The target is the sigma-54 factor interaction domain of the regulatory protein LuxO from Vibrio cholerae serotype O1.

Target sequence: FIGSSQTMQAVYRTIDSAASSKASIFITGESGTGKEVCAEAIHAASKRGDKPFIAINCAAIPKDLIESELFGHVKGAFTGAATERQGAAEAADGGTLFLDELCEMDLDLQTKLLRFIQTGTFQKVGSSKMKSVDVRFVCATNRDPWKEVQEGRFREDLYYRLYVIPLHLPPLRARGDDVIEIAYSLLGFMSKEEGKDFVRLSAEVVERFRQYEWPGNVRQLQNVLRNVVV

Starting minibinder: MSKEEESRRIKRLFILVIFFLFMSDEISYSEFRELLKSIKREFKRSDPETAVEKIIKLLRKFPGSSRGERIIERILRRLR

Co-folded model of the target and the binder:
């Protein structure tokens, strides 16, 4: 793609080749780098693109409820289980299950996830009945998954089952001149919203933008530029 | 190459383009989702040529789409 960094060109090539595969994809990148959108694009471009895409964010769900969100539960499985519920695994049958912030999952649940990946089978919380599904896995984390293995927070066997096609979404600071191109695109849009002429950045500001680390990625850039236009 | 394979490759091309536009902040996440839904629908309903025409027309309605439109036009020329 014209106007993108070589780092991002590698990302687009990986998505293109991975979409035709059934292999698991493991996305790494900082918060705000587009991991969920990347997963949606891979699914939509795949042979399963017309099948369900089901997302679970392991950081956004209370830890004691993640197993139920993933595998479902029967009535009375725990305090508050007033009705039976289908989990994400069953909902994703024939499609794609996206496990966002996977490294937030505790080791006990990782063991159950590993069995699910190996066999295509699972049990609802509170049931001994086995269910079988066909699910493609896409995973994401903002952590270093190998470091989490070395420190005992992520199972090594699970890592090798999921880390088949790695895809790293680079932070804005590592995308070459993309920060400058995105800045001018945002300035153009924001200037039109405010009814103002396009604002150019001085050479000094451009150089500072290139050198800054952008820990908030594009969201931070948006906020900085909005203050300039307004 | 079969018509089905060509259709899938063209669909994938449009998905990669809208992902590129999102990563370049040319479209919002909401706009990405709308375009994605429309791409899926049109490639299911229509022959590939009709689907391409409808998606390009739809893409022209979004802010910041002129860069994406130029990219799509260049890519489509290479497929001829």
């Amino acid at each position: 793609f014209i106007g993108s960094s070589q780092t991002m060109q590698a990302v687009y090539r990986t998505i293109d080749s991975a979409a035709s595969s059934k292999a698991s994809i493991f996305i790494t990148g900082e918060s705000g780098t587009g991991k969920e959108v990347c997963a949606e694009a891979i699914h939509a471009a795949s042979k399963r693109g017309d099948k369900p895409f089901i997302a679970i964010n392991c950081a956004a769900i209370p830890k004691d409820l993640i197993e139920s969100e993933l595998f479902g539960h029967v009535k009375g499985a725990f305090t508050g289980a007033a009705t039976e519920r289908q989990g994400a695994a069953e909902a994703a049958d024939g499609g794609t299950l996206f496990l966002d912030e996977l490294c937030e999952m505790d080791l006990d649940l990782q063991t159950k996830l590993l069995r699910f990946i190996q066999t295509g089978t699972f049990q609802k919380v509170g049931s001994s009945k086995m269910k079988s599904v066909d699910v493609r896995f896409v995973c994401a984390t903002n952590r270093d998954p190998w470091k989490e293995v070395q420190e005992g927070r992520f199972r090594e066997d699970l890592y090798y089952r999921l880390y088949v096609i790695p895809l790293h979404l680079p932070p804005l600071r590592a995308r070459g001149d993309d920060v400058i191109e995105i800045a001018y695109s945002l300035l153009g849009f924001m200037s039109k919203e405010e009814g103002k002429d396009f604002v150019r950045l001085s050479a000094e500001v451009v150089e500072r933008f290139r050198q800054y680390e952008w820990p908030g990625n594009v969201r931070q850039l948006q906020n900085v530029l909005r203050n300039v236009v307004v | 190459m079969s018509k089905e394979e060509e259709s899938r490759r063209i669909k994938r091309l449009f998905i990669l383009v809208i992902f590129f536009l999102f990563m370049s902040d040319e479209i919002s996440y909401s706009e990405f989702r709308e375009l994605l839904k429309s791409i899926k629908r049109e490639f299911k309903r229509s022959d590939p040529e009709t689907a391409v025409e409808k998606i390009i027309k739809l893409l022209r309605k979004f802010p910041g789409s002129s860069r994406g439109e130029r990219i799509i036009e260049r890519i489509l020329r290479r497929l001829r």

Every structure and binding effect described here was predicted by computation, not measured.

The first design carried L13->Q and S24->N in the binder's first helix. L13 had made no lasting contact, and S24 had grazed the target's I182 and S185. Predicted binding was enhanced, and both replacements were kept. Q13 hydrogen-bonded to the target's D16, while N24 lay loosely against its Y12, R175, D178 and I182. An amide suits a neighboring carboxylate better than leucine does, though either replacement could have brought the gain.

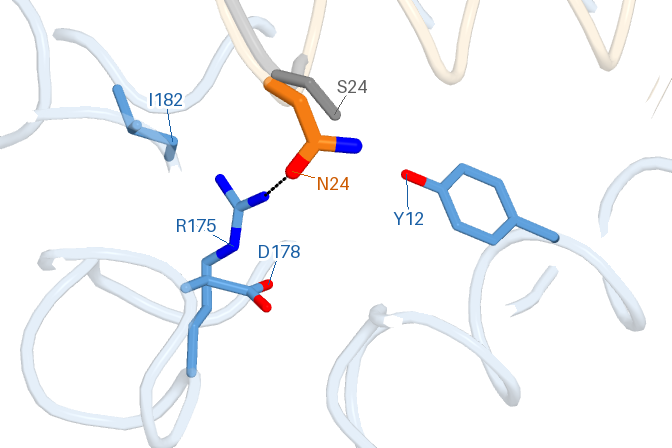
S24->N beside target Y12, R175, D178 and I182, with the old side chain gray, the new one orange and target residues blue. Only one of the repeated predictions is pictured each time, with dashes for its possible hydrogen bonds; the text follows the consensus of the predictions, so the two can differ.

Next came I15->L and F22->W in the same helix. Binder I15 had rested on the target's A41, A44 and A45, and F22 on its V37. It would seem that the pair left affinity far lower than in the best design so far. No reliable complex emerged. Leucine's different branching may have fitted the alanines poorly, or tryptophan may have been too bulky.

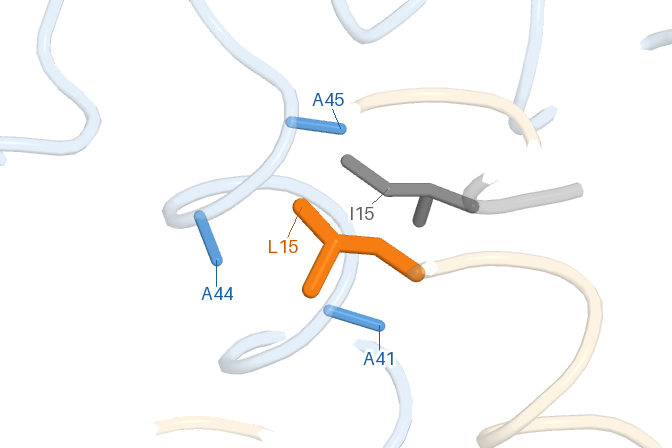
I15->L with target A41, A44 and A45.

R12->A was combined with N24->H. R12 had bound the target's D16 by a salt bridge and a backbone hydrogen bond, and touched its A45; N24 had only light contacts. The binding outlook was likely negative. A12 retained just A45, H24 leaned on the target's I182, and binder Q13 lost its hydrogen bond. Releasing D16 was the plausible cost, although histidine may have contributed.

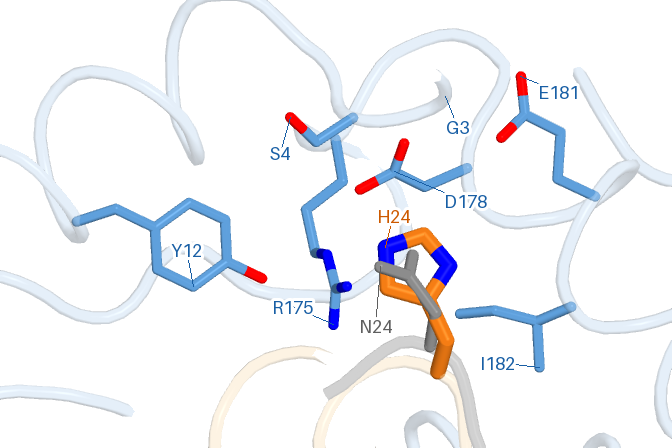
N24->H among target residues including Y12, R175, D178 and I182.

Another design paired R12->K, at that salt bridge, with P63->H, at a loop proline that by then had no persistent contact. Modelled binding was preserved, and neither replacement was adopted. K12 reproduced arginine's contacts, H63 stayed clear of the target, and Q13 again lost its bond. This suggested that positive charge at position 12 mattered more than Q13's hydrogen bond.

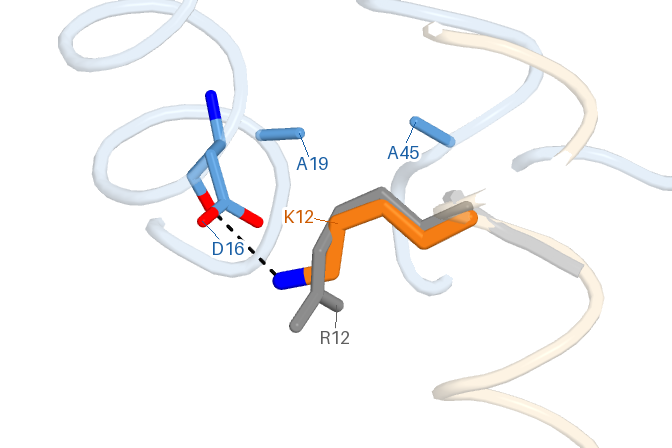
R12->K with target D16, A19 and A45.

R12->K was then tried with F20->K, replacing a first-helix ring that had lain against the target's F1 and Y12. These appeared to leave predicted affinity where it was. K12 held the salt bridge, and K20 still reached Y12, presumably through its aliphatic stem. Both it and binder L16 lost F1, so that contact seemed partly dispensable.

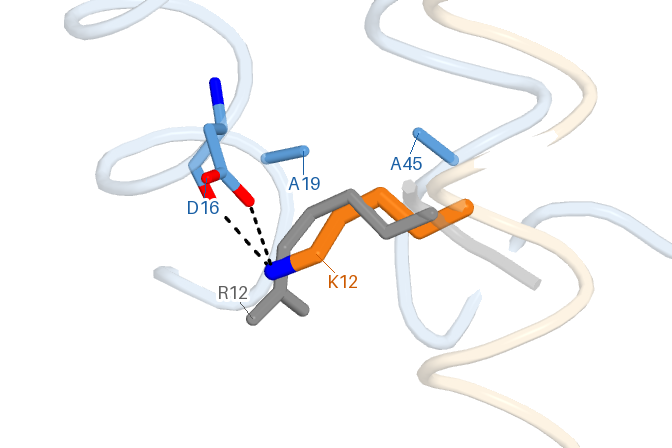
R12->K beside target D16, A19 and A45.

F20->M changed the same ring, while R67->N, in the fourth helix, replaced an arginine salt-bridged to the target's E181. The outlook for binding was likely neutral. Methionine, flexible and hydrophobic, covered both F1 and Y12 of the target. N67 made no stable contact, suggesting that the E181 bridge had been worth little.

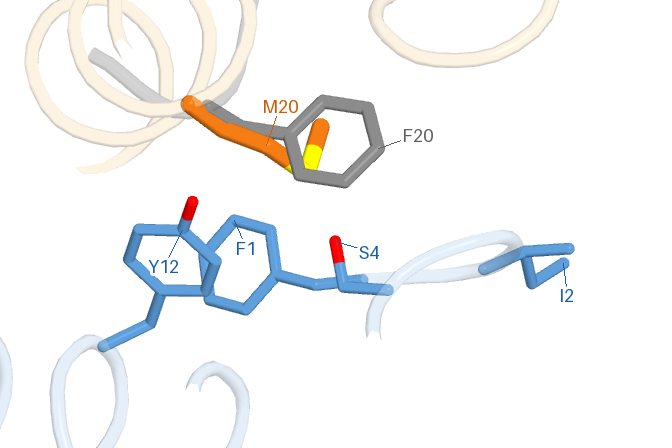
F20->M with target F1, I2, S4 and Y12.

The following design carried F19->W and, in the second helix, Y29->F. F19 had nestled among the target's Y12, I15, V37, C38 and A41; Y29 had touched its V37 and hydrogen-bonded to its E40. Computed binding was greatly diminished, and the binder could not be placed with confidence. Tryptophan may have overfilled the pocket, and phenylalanine lacked the hydroxyl for E40; either could have been responsible.

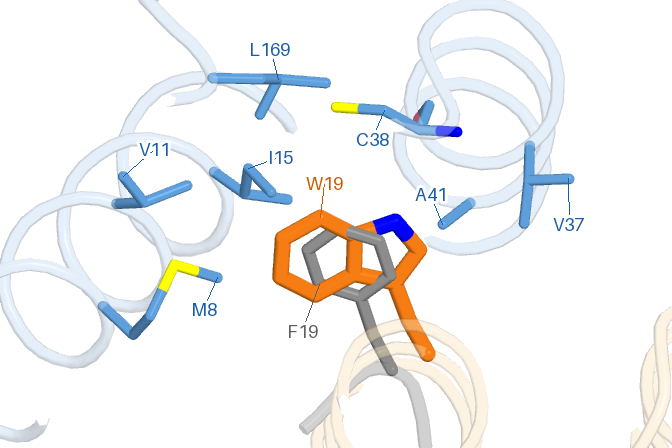
F19->W among target residues including I15, V37, C38 and A41.

F20->L was joined by D25->G in the loop after the first helix. F20 had covered the target's F1 and Y12, while D25 had touched its L186 and V218 and hydrogen-bonded to its Q222. Affinity seemed unchanged in the model. L20 kept Y12, and G25 bonded to Q222 through its backbone, perhaps standing in for the carboxylate.

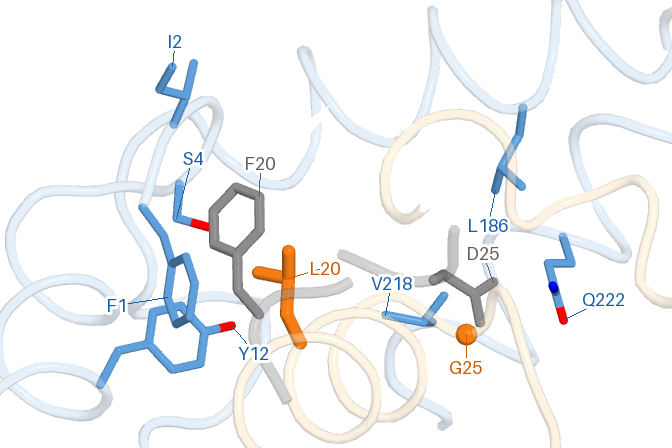
F20->L and D25->G with target residues including F1, Y12, L186 and Q222.

D25->G then accompanied K44->R, at a second-helix lysine that had just brushed the target's D50. The binding forecast was neutral. R44 formed a salt bridge with D50, while G25 lost the Q222 bond and only skimmed the target's I182, S185 and F189. Gain and loss may have cancelled, or neither counted for much.

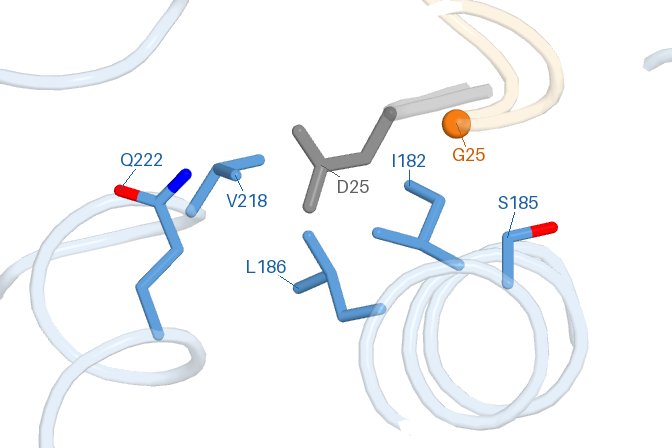
D25->G with target I182, S185, L186, V218 and Q222.

M23->L, late in the first helix, came with F32->Y in the second. M23 had pressed against the target's M8, its backbone hydrogen-bonded to R175 there, and F32 had touched the target's V37. Predicted binding was diminished. Y32 kept V37, but L23 lost the hydrogen bond and made only glancing contacts. Branched leucine perhaps lacked methionine's reach, although tyrosine's added hydroxyl could not be excluded.

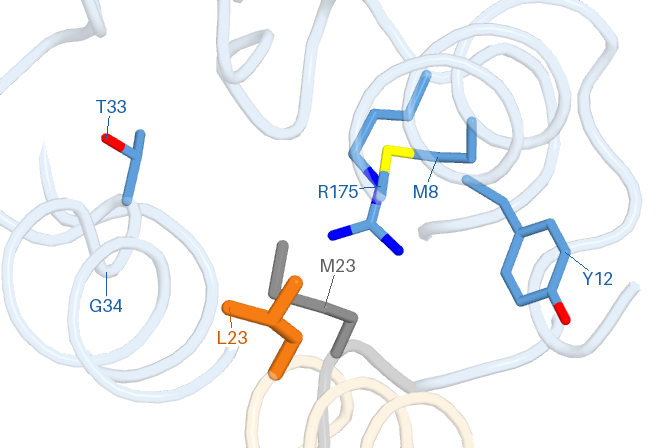
M23->L with target M8, Y12, T33, G34 and R175.

In the next design, L16->I was paired with P63->H. Binder L16, in the first helix, had contacted the target's F1, I15 and D16, whereas P63 had no regular partner. It would seem that these left affinity higher, and this became the best design so far. I16 had leucine's partners and H63 had none; binder R12 gained the target's A19 but lost its backbone bond to D16. The contacts did not explain the gain. P63->H had been neutral alongside R12->K, which hinted at a better fit for isoleucine without proving it.

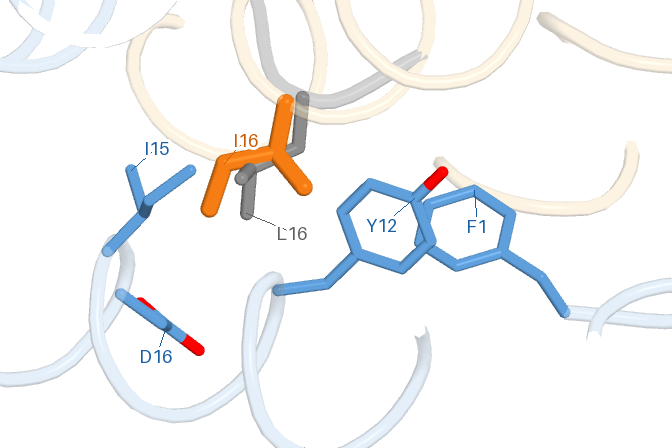
L16->I with target F1, Y12, I15 and D16.

On this new background came R8->K and F32->Q. R8, early in the first helix, had grazed the target's K47, and F32 had lain across its V37 and A41. The binding outlook was likely very negative. K8 touched nothing consistently, Q32 kept only V37, and binder Y29 lost its packing against the target's E40. Putting a polar amide on a hydrophobic patch was the more probable cause, though it was not tested alone.

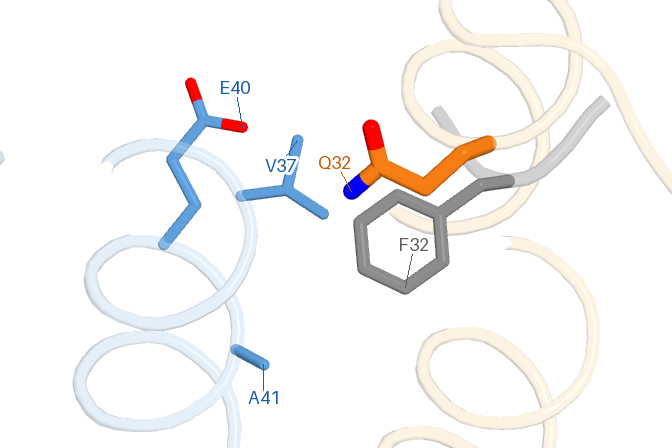
F32->Q with target V37, E40 and A41.

F22->Y was tried with D25->G. F22 had rested on the target's V37, and D25 now touched its I182 and L186 while bonding to Q222. Modelled binding was preserved, and the design was not carried forward. Y22 retained V37, so there was apparently room for a hydroxyl, and G25 gave up the Q222 bond at no evident cost.

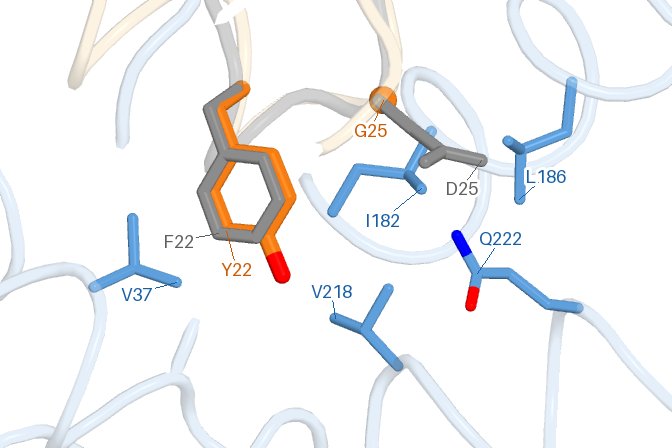
D25->G and F22->Y with target V37, I182, L186, V218 and Q222.

R67->T and R74->V both changed the fourth helix, where R67 now leaned on the target's F189 and R74 brushed its I2. They appeared to leave predicted affinity lower. Neither short, beta-branched residue maintained contact, and both kinds are poorer helix formers than arginine. Since N67 had earlier been tolerated without contact, helix stability or position 74 may have mattered more than losing F189.

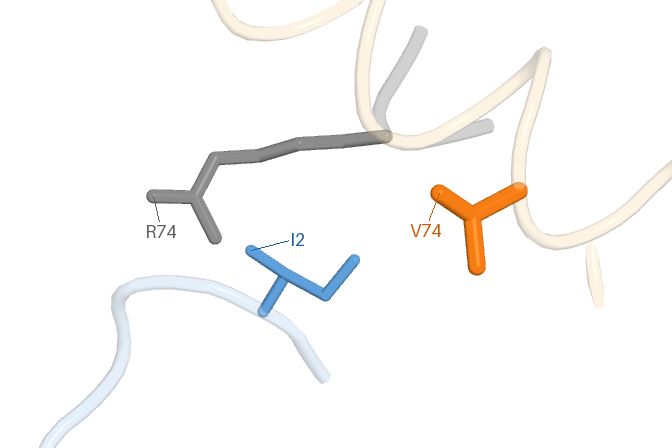
R74->V near target I2, with the old binder laid onto the new pose.

K3->E reversed a charge near the binder's N-terminus that had no lasting target partner, and D25->G again removed the side chain bonded to the target's Q222. The outlook for binding was likely neutral. E3 remained unengaged, and G25 merely skimmed the target's S185 and L186. Position 3 seemed too remote for its charge to count.

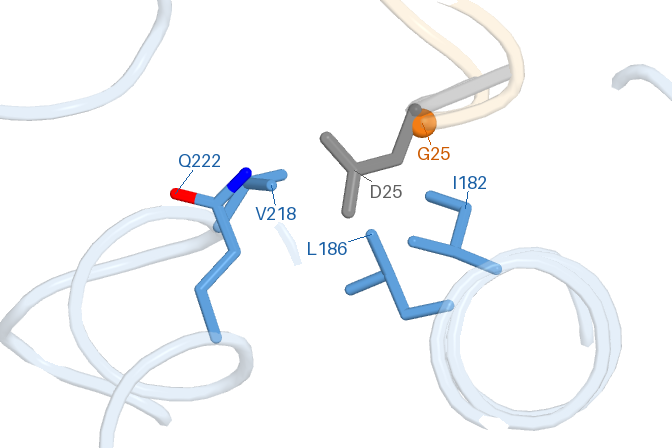
D25->G with target I182, L186, V218 and Q222.

D25->G was also combined with R8->Q, replacing the arginine that had grazed the target's K47. Computed binding was preserved. Q8 brushed the target's S46, G25 made only faint contacts, and binder N24 lost a hydrogen bond to the target's R175. Arginine thus looked unnecessary at position 8, strengthening the suspicion that F32->Q had caused the earlier drop.

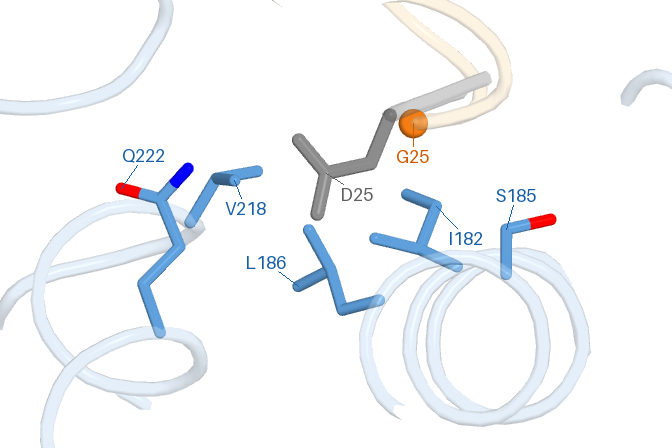
D25->G with target I182, S185, L186, V218 and Q222.

The best design overall carried L13->Q, S24->N, L16->I and P63->H. It had a confidently modelled interface and was predicted to bind far better than the start.

Final sequence: MSKEEESRRIKRQFIIVIFFLFMNDEISYSEFRELLKSIKREFKRSDPETAVEKIIKLLRKFHGSSRGERIIERILRRLR

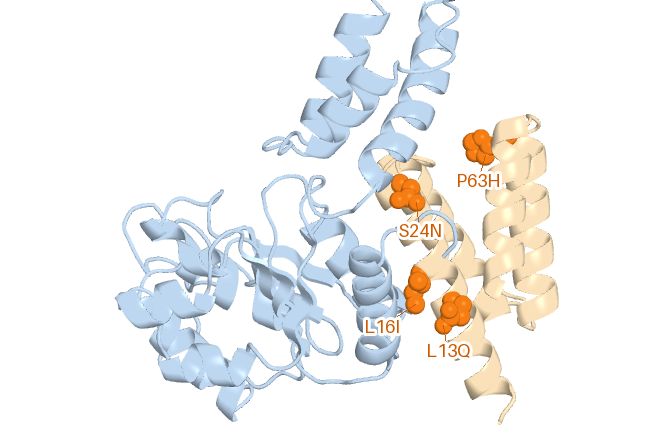
The whole final complex, with the target pale blue, the binder pale orange and side chains that differ from the start as orange spheres.

The predictions favored a close hydrophobic fit from the binder's first two helices: I15 on the target's alanines, F19 in the pocket by its V37 and C38, M23 against its M8, F32 over its V37 and A41, and I16 near its F1. Around that core they favored arginine or lysine at position 12 for the target's D16, the amides Q13 and N24 for its D16 and R175, and Y29 for its E40. Binder positions 3, 8, 20 and 25 were forgiving, and position 22 accepted tyrosine. With the caveat that replacements always came in pairs, the changes to avoid were tryptophan at 19 or 22, leucine at 15 or 23, a more polar residue at 32, loss of the charge at 12 or the hydroxyl at 29, and short branched residues at 67 and 74.